The target is the bacterial addiction module toxin RelE: MLKLIVTKQFESDFKKIPLEIKKITEIFLNSLKENPFDDNLKIKKLKGLNGNYWRLKVNFHYRLIYSITKDSIILHRIRHRKDIYRDF

The starting nanobody, numbered sequentially along its chain, is: QVQLQESGGGLVQAGGSLRLSCAASGTDYTIPLMGWYRQAPGKERELVAGINLFGSTKYADSVKGRFTISRDNAKNTVYLQMNSLKPEDTAVYYCAVKYDSDPRRLAEADYWGQGTQVTVSS

Structure prediction before any mutation:
Amino acid sequence: MLKLIVTKQFESDFKKIPLEIKKITEIFLNSLKENPFDDNLKIKKLKGLNGNYWRLKVNFHYRLIYSITKDSIILHRIRHRKDIYRDF
Amino acid sequence: QVQLQESGGGLVQAGGSLRLSCAASGTDYTIPLMGWYRQAPGKERELVAGINLFGSTKYADSVKGRFTISRDNAKNTVYLQMNSLKPEDTAVYYCAVKYDSDPRRLAEADYWGQGTQVTVSS
């Protein structure tokens, strides 16, 4: 079972998002931990970054950036799609 | 390593209230799952309440409506507001944390506190 690691940046972003998005994100993260390659997850690998970084589409407006290690899923950001890559 | 500091236990009369706190330190990360277990003499340790970073909770049936779990994600601190206390709530209460999001899985916690005694007199 992969460990869930939550960065301070993710927690700070998380405080700012609507409750509805928090609930949807919880569901997708549970699915991701069970099967990181689930066909129902709208994920893609991010190019040009040093590391195993991925993006999850939470809904039309919101995106989540995470990375995967041997034993962990690390949550980095959750923001509106217009801001998700700002200063990343 | 994560260190847990519990506070707020003590002696209270039946019908009274207590508020437990537990602060996690020794990590730069937000703890995704925090909660409370209790163990009374001669009984097995049981889950009292758990809460994840999303606000999803689980309560033991015996405490529903009387106890409220909450947390401050930025401070890695979990709280247990215990109202309408009964003698059967007498136990050592343990803080627990896990790198998981499912409150039901807190039983196999990654870190445990040393426990705080709660005693409810008749």

All structures and binding outcomes here are computational predictions, and none has been measured.

The first mutant changes R to S at position 104, in the binder's CDR3, and scores above the starting design. Neither side chain keeps a lasting contact with RelE, but two binder neighbors gain one: S101 hydrogen-bonds to target K33, and R105 rests against target M1. Removing a long, positive side chain may help the loop settle beside a lysine-bearing surface. This mutant becomes the parent, the design on which further substitutions are made.

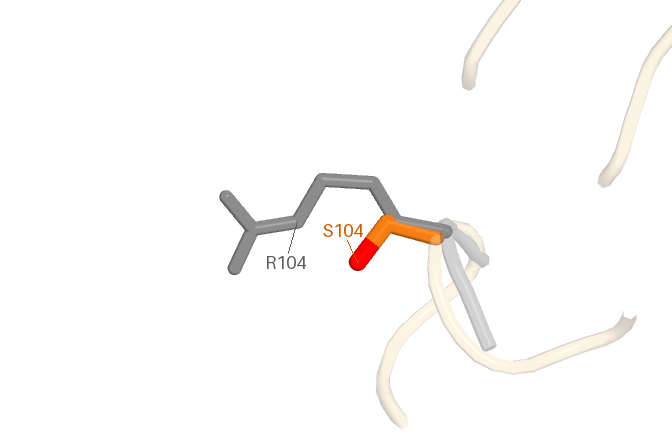
R to S at position 104, with no target residue near enough to draw; close-ups show old side chains in gray, new ones in orange and target residues in blue. Only one of the repeated predictions is pictured each time, with dashes for its possible hydrogen bonds; the text counts only contacts that most of the models share.

Changing Y to Q at position 29 in CDR1, together with S to T at position 101, gives a much lower predicted affinity. Y29 lies across target I5, V6 and T7, whereas glutamine reaches only I5. T101 keeps the hydrogen bond to target N30 but loses the one to K33. New contacts from binder D28 to K8 and binder D100 to K33 evidently do not compensate. Either substitution could be responsible, and both are dropped.

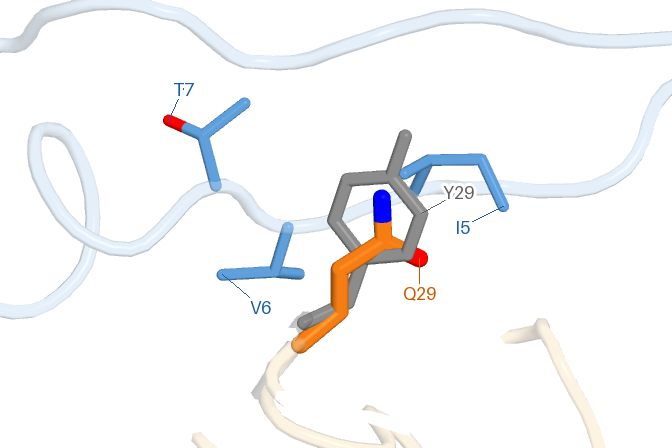
Y to Q at position 29, beside target I5, V6 and T7.

With L to Y at position 53 in CDR2, the mutant scores far below the parent. Leucine sits against target V6 and F14. Tyrosine touches these and also F10 and E11, while binder R105 loses target M1. Touching more residues need not mean fitting better: the larger, polar-tipped ring may crowd a site suited to leucine.

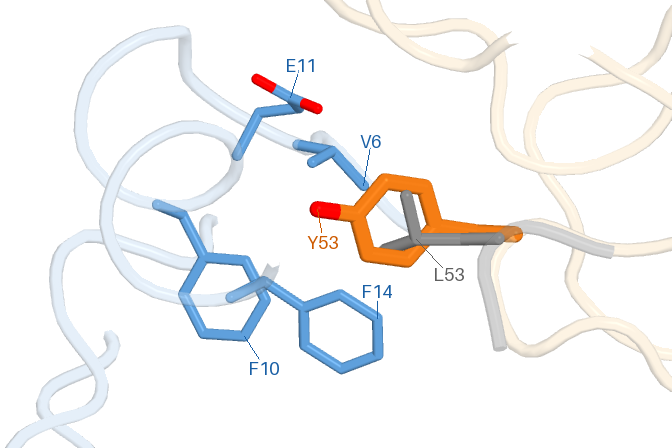
L to Y at position 53, among target V6, F10, E11 and F14.

Next come Y to T at position 29 and F to V at position 54, and predicted affinity falls steeply. No reliable complex is obtained, so only the parent's contacts can guide us. There, Y29 covers target I5 to T7, and F54 in CDR2 nestles among helical residues F14, T25, E26 and L29. Valine would probably leave much of that space empty, although both rings are removed at once.

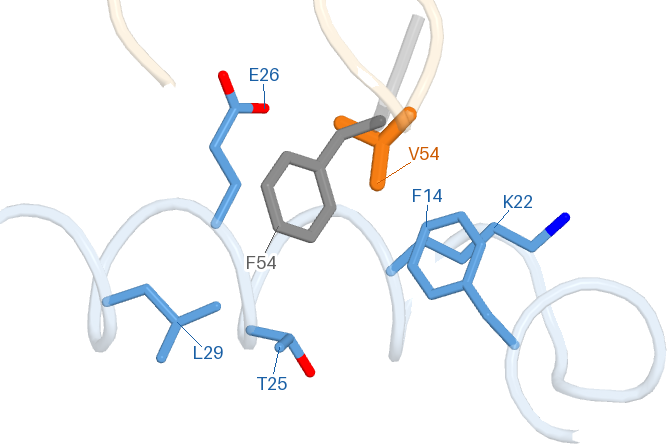
F to V at position 54, overlaid on the parent's pose, with target F14, K22, T25, E26 and L29.

A mutant with Y to I at position 29 and Y to R at position 99 also scores far below the parent, and its placement on RelE is uncertain. In the parent, Y99 in CDR3 leans on target K3 and I5 and forms a main-chain hydrogen bond with L4. Arginine would bring positive charge close to K3, a plausible penalty that cannot be separated from the change at 29.

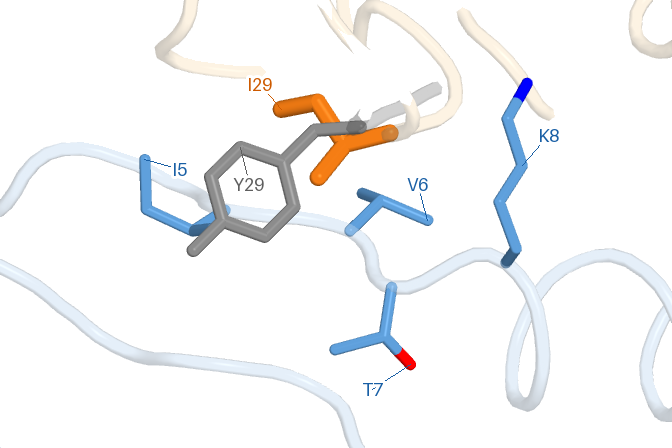
Y to I at position 29, overlaid on the parent's pose, with target I5, V6, T7 and K8.

Predicted affinity is again much lower for T to Q at position 30 combined with L to M at position 53. The parent's T30, in CDR1, pairs its backbone with target V6 and touches V6 and E11, and L53 meets V6 too. Two longer, more flexible side chains might disturb this shared patch, but there is no trustworthy model to show how.

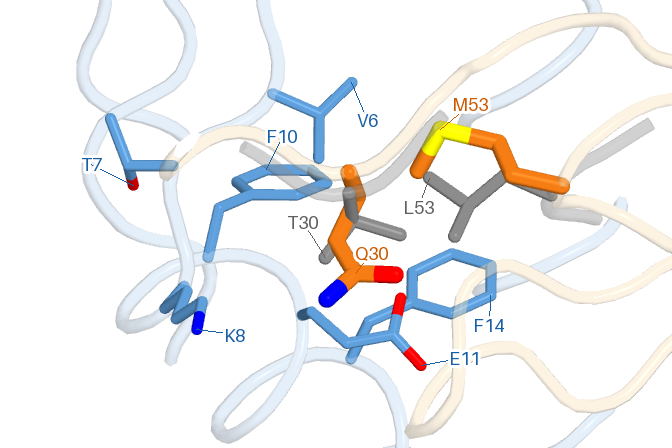
T to Q at position 30 and L to M at position 53, near target V6, T7, K8, F10, E11 and F14.

Substituting S to T at position 56 in CDR2 raises the predicted affinity. Both residues hydrogen-bond to target E26, so the contacts alone do not explain the gain. Threonine keeps the hydroxyl and adds a methyl branch, which may hold that hydroxyl more steadily toward the carboxylate. The new parent carries S104 and T56.

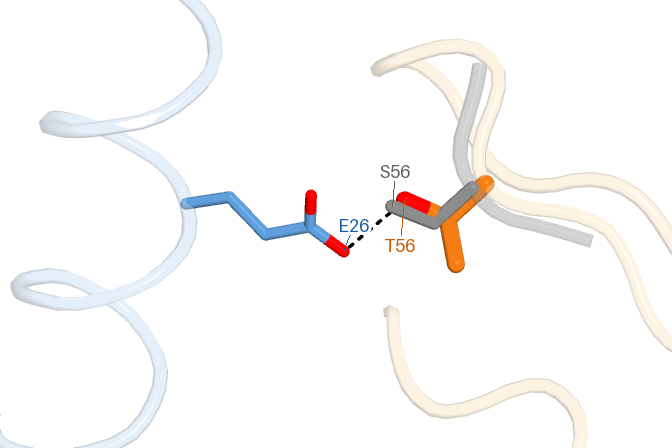
S to T at position 56, beside target E26.

On its own, Y to T at position 29 scores about level with the parent, which stays as it is. Threonine keeps only target I5 of the tyrosine's three contacts, and binder S101 loses its bond to target K33. The ring at 29 therefore seems dispensable. This points to F to V at position 54 as the likelier cause of the earlier double mutant's fall, though that parent still had S56.

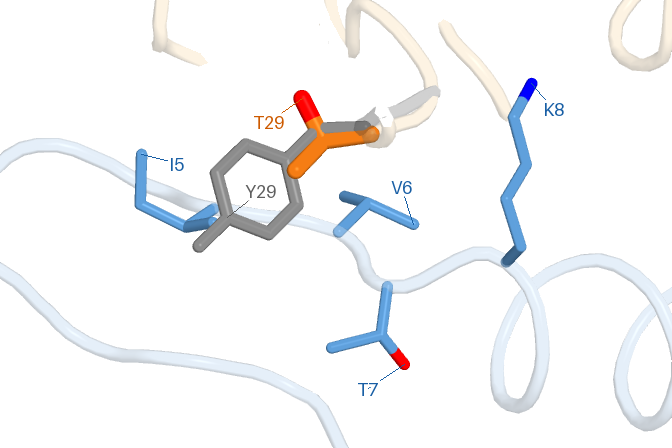
Y to T at position 29, with target I5, V6, T7 and K8.

The mutant with D to N at position 100 in CDR3 scores far below the parent and cannot be placed reliably on the target. D100 forms a salt bridge with target K33. Asparagine has almost the same size and shape but is neutral, so the negative charge is probably what matters.

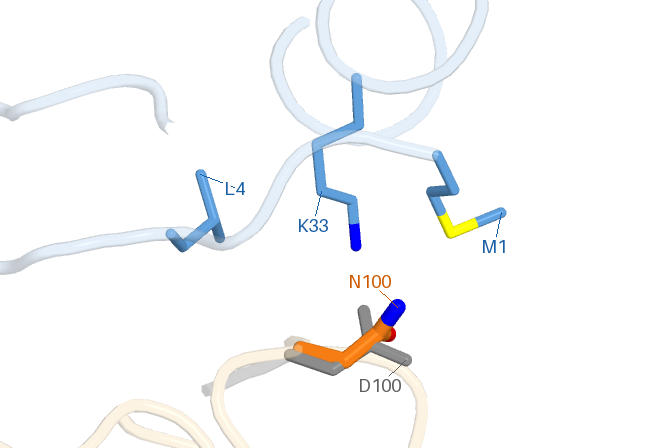
D to N at position 100, near target M1, L4 and K33.

Pairing T to E at position 30 with T to I at position 56 lowers the predicted affinity sharply, leaving the binding geometry unresolved. Glutamate would put a negative charge beside target E11, which T30 touches. Isoleucine has no hydroxyl to offer target E26. Either could be costly, and this mutant cannot distinguish them.

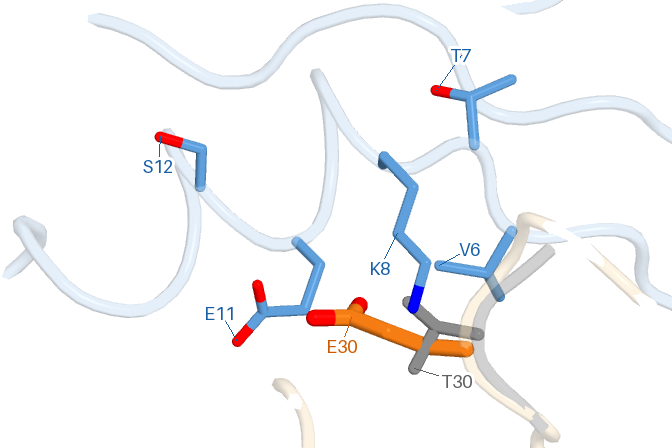
T to E at position 30, overlaid on the parent's pose, with target V6, T7, K8, E11 and S12.

The single substitution T to L at position 30 scores below the parent. Leucine preserves the main-chain bond to target V6 and the contacts with V6 and E11. The losses are elsewhere: binder L53 leaves target F14, framework N73 leaves E11, and the backbone of framework A74 no longer bonds to K8. A bulkier residue here seems to nudge neighboring parts of the binder away from the helix.

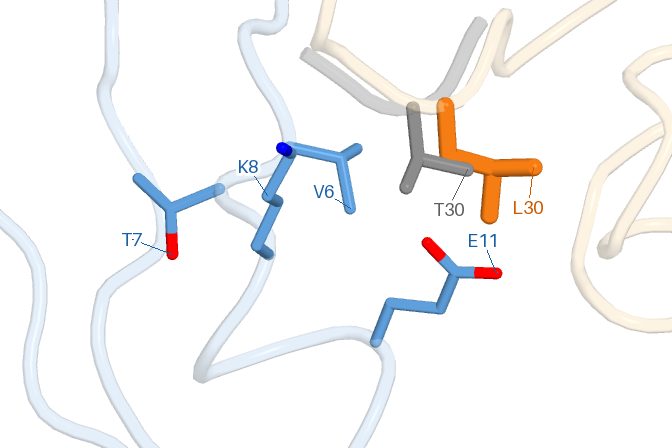
T to L at position 30, with target V6, T7, K8 and E11.

Predicted affinity is lower with L to V at position 53 and R to W at position 105. In this parent L53 reaches target V6, F10 and F14, but the shorter valine reaches only V6, and binder F54 loses target T25. Tryptophan avoids the arginine's unfavorable closeness to target K33, yet gives up M1 and finds no stable partner. Both positions lose contacts, so the cost may be shared.

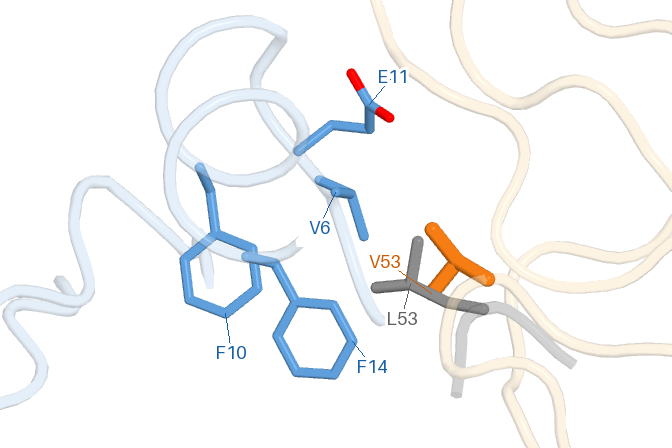
L to V at position 53, with target V6, F10, E11 and F14.

Combining D to I at position 100 with R to N at position 105 puts the mutant far below the parent, with no dependable arrangement of the complex. Isoleucine cannot make the salt bridge to target K33, and asparagine may not reach M1. The result fits the apparent need for charge at 100, but says little about 105.

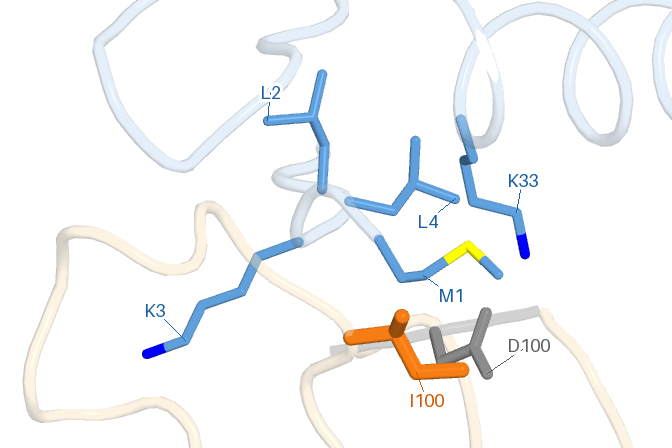
D to I at position 100, overlaid on the parent's pose, with target M1, L2, K3, L4 and K33.

The next mutant has Y to W at position 99 and S to V at position 101, and its predicted affinity is higher. W99 keeps the tyrosine's contacts with target K3 and I5 and its main-chain bond to L4, and adds a hydrogen bond to K33 that involves backbone. V101 trades the serine's hydrogen bonds to N30 and K33 for nonpolar contact with L4. Binder F54 now also touches target K22 and D100 lies against K33, although A74 loses its bond to K8. Better burial along the target's strand may outweigh the lost polar contacts. Neither substitution can be credited alone, and both pass into the new parent.

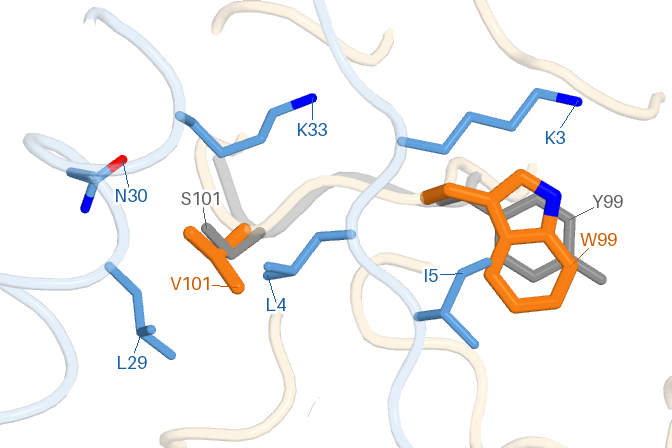
Y to W at position 99 and S to V at position 101, with target K3, L4, I5, L29, N30 and K33.

With T to L at position 56, the design scores far below this parent. Leucine only grazes target E26, and the hydrogen bond is gone. The interface also shifts: binder Y29 and T30 lose target V6, including the backbone pairing, while T30 bonds to K8 and E11 and F54 gains F10. The hydroxyl at 56 appears to help keep the whole binder in register.

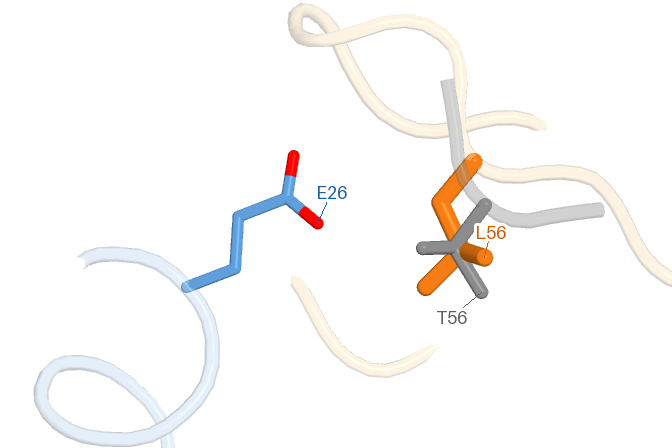
T to L at position 56, beside target E26.

Changing Y to F at position 29 leaves the predicted affinity essentially unchanged. Phenylalanine covers the same target residues, I5, V6 and T7, suggesting that the tyrosine hydroxyl contributes little. The parent keeps Y29.

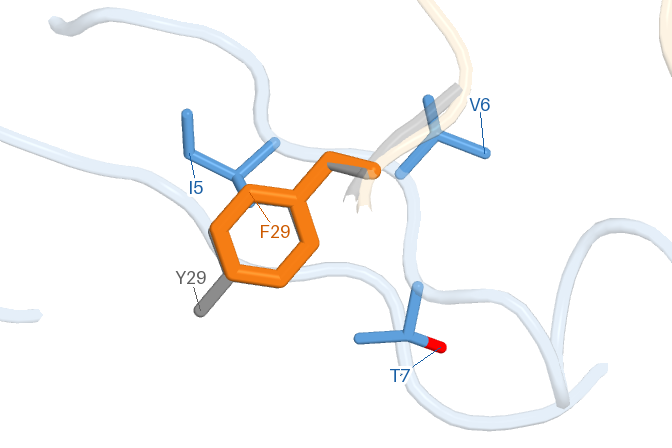
Y to F at position 29, with target I5, V6 and T7.

A mutant carrying D to F at position 28 in CDR1 and D to T at position 100 scores far below the parent, and no credible complex emerges. D28 only brushes target K8, whereas D100 lies against K33 and forms the salt bridge. The result with asparagine makes position 100 the stronger suspect, though the phenylalanine may contribute.

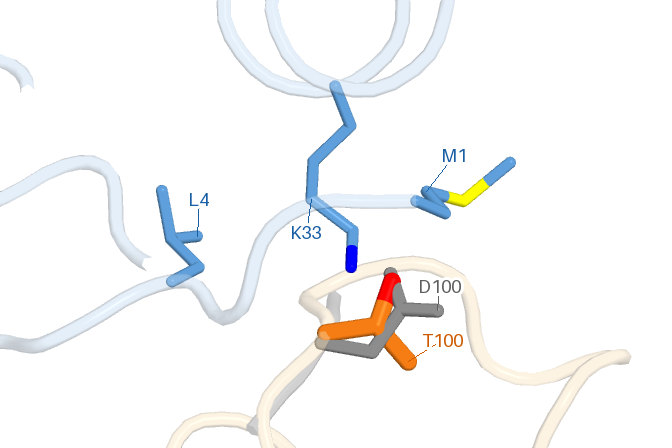
D to T at position 100, overlaid on the parent's pose, with target M1, L4 and K33.

The best design overall carries S to T at position 56, Y to W at position 99, S to V at position 101 and R to S at position 104. It scores far above the start, and its interface is predicted with confidence. Its sequence is: QVQLQESGGGLVQAGGSLRLSCAASGTDYTIPLMGWYRQAPGKERELVAGINLFGTTKYADSVKGRFTISRDNAKNTVYLQMNSLKPEDTAVYYCAVKWDVDPSRLAEADYWGQGTQVTVSS

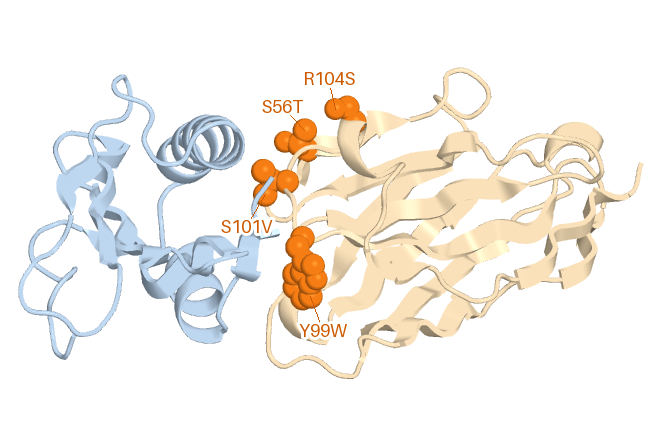
The final complex, with the target in pale blue, the binder in pale orange and side chains that differ from the start as orange spheres.

The predictions favor a binder that grips RelE's N-terminal strand through main-chain hydrogen bonds, from binder T30 to target V6 and from binder W99 to target L4. Threonine is preferred over leucine at 30, and W99 with V101 provides a favorable nonpolar pair against target K3, L4 and I5. Around target F14, the models favor a medium aliphatic residue, leucine, at binder position 53 and probably an aromatic ring at 54.

Two polar anchors stand out: a small hydroxyl residue at 56, preferably threonine, which joins binder N52 in bonding to target E26, and a negative charge at 100 facing target K33. Serine is favored over arginine at 104, while binder R105 touches target M1 and forms a salt bridge with E34 in the final model. Position 29 is more forgiving, accepting Y, F or T. The changes to avoid, by these predictions, are neutralizing D100, replacing the hydroxyl at 56 with hydrocarbon, and adding bulk at 30 or 53.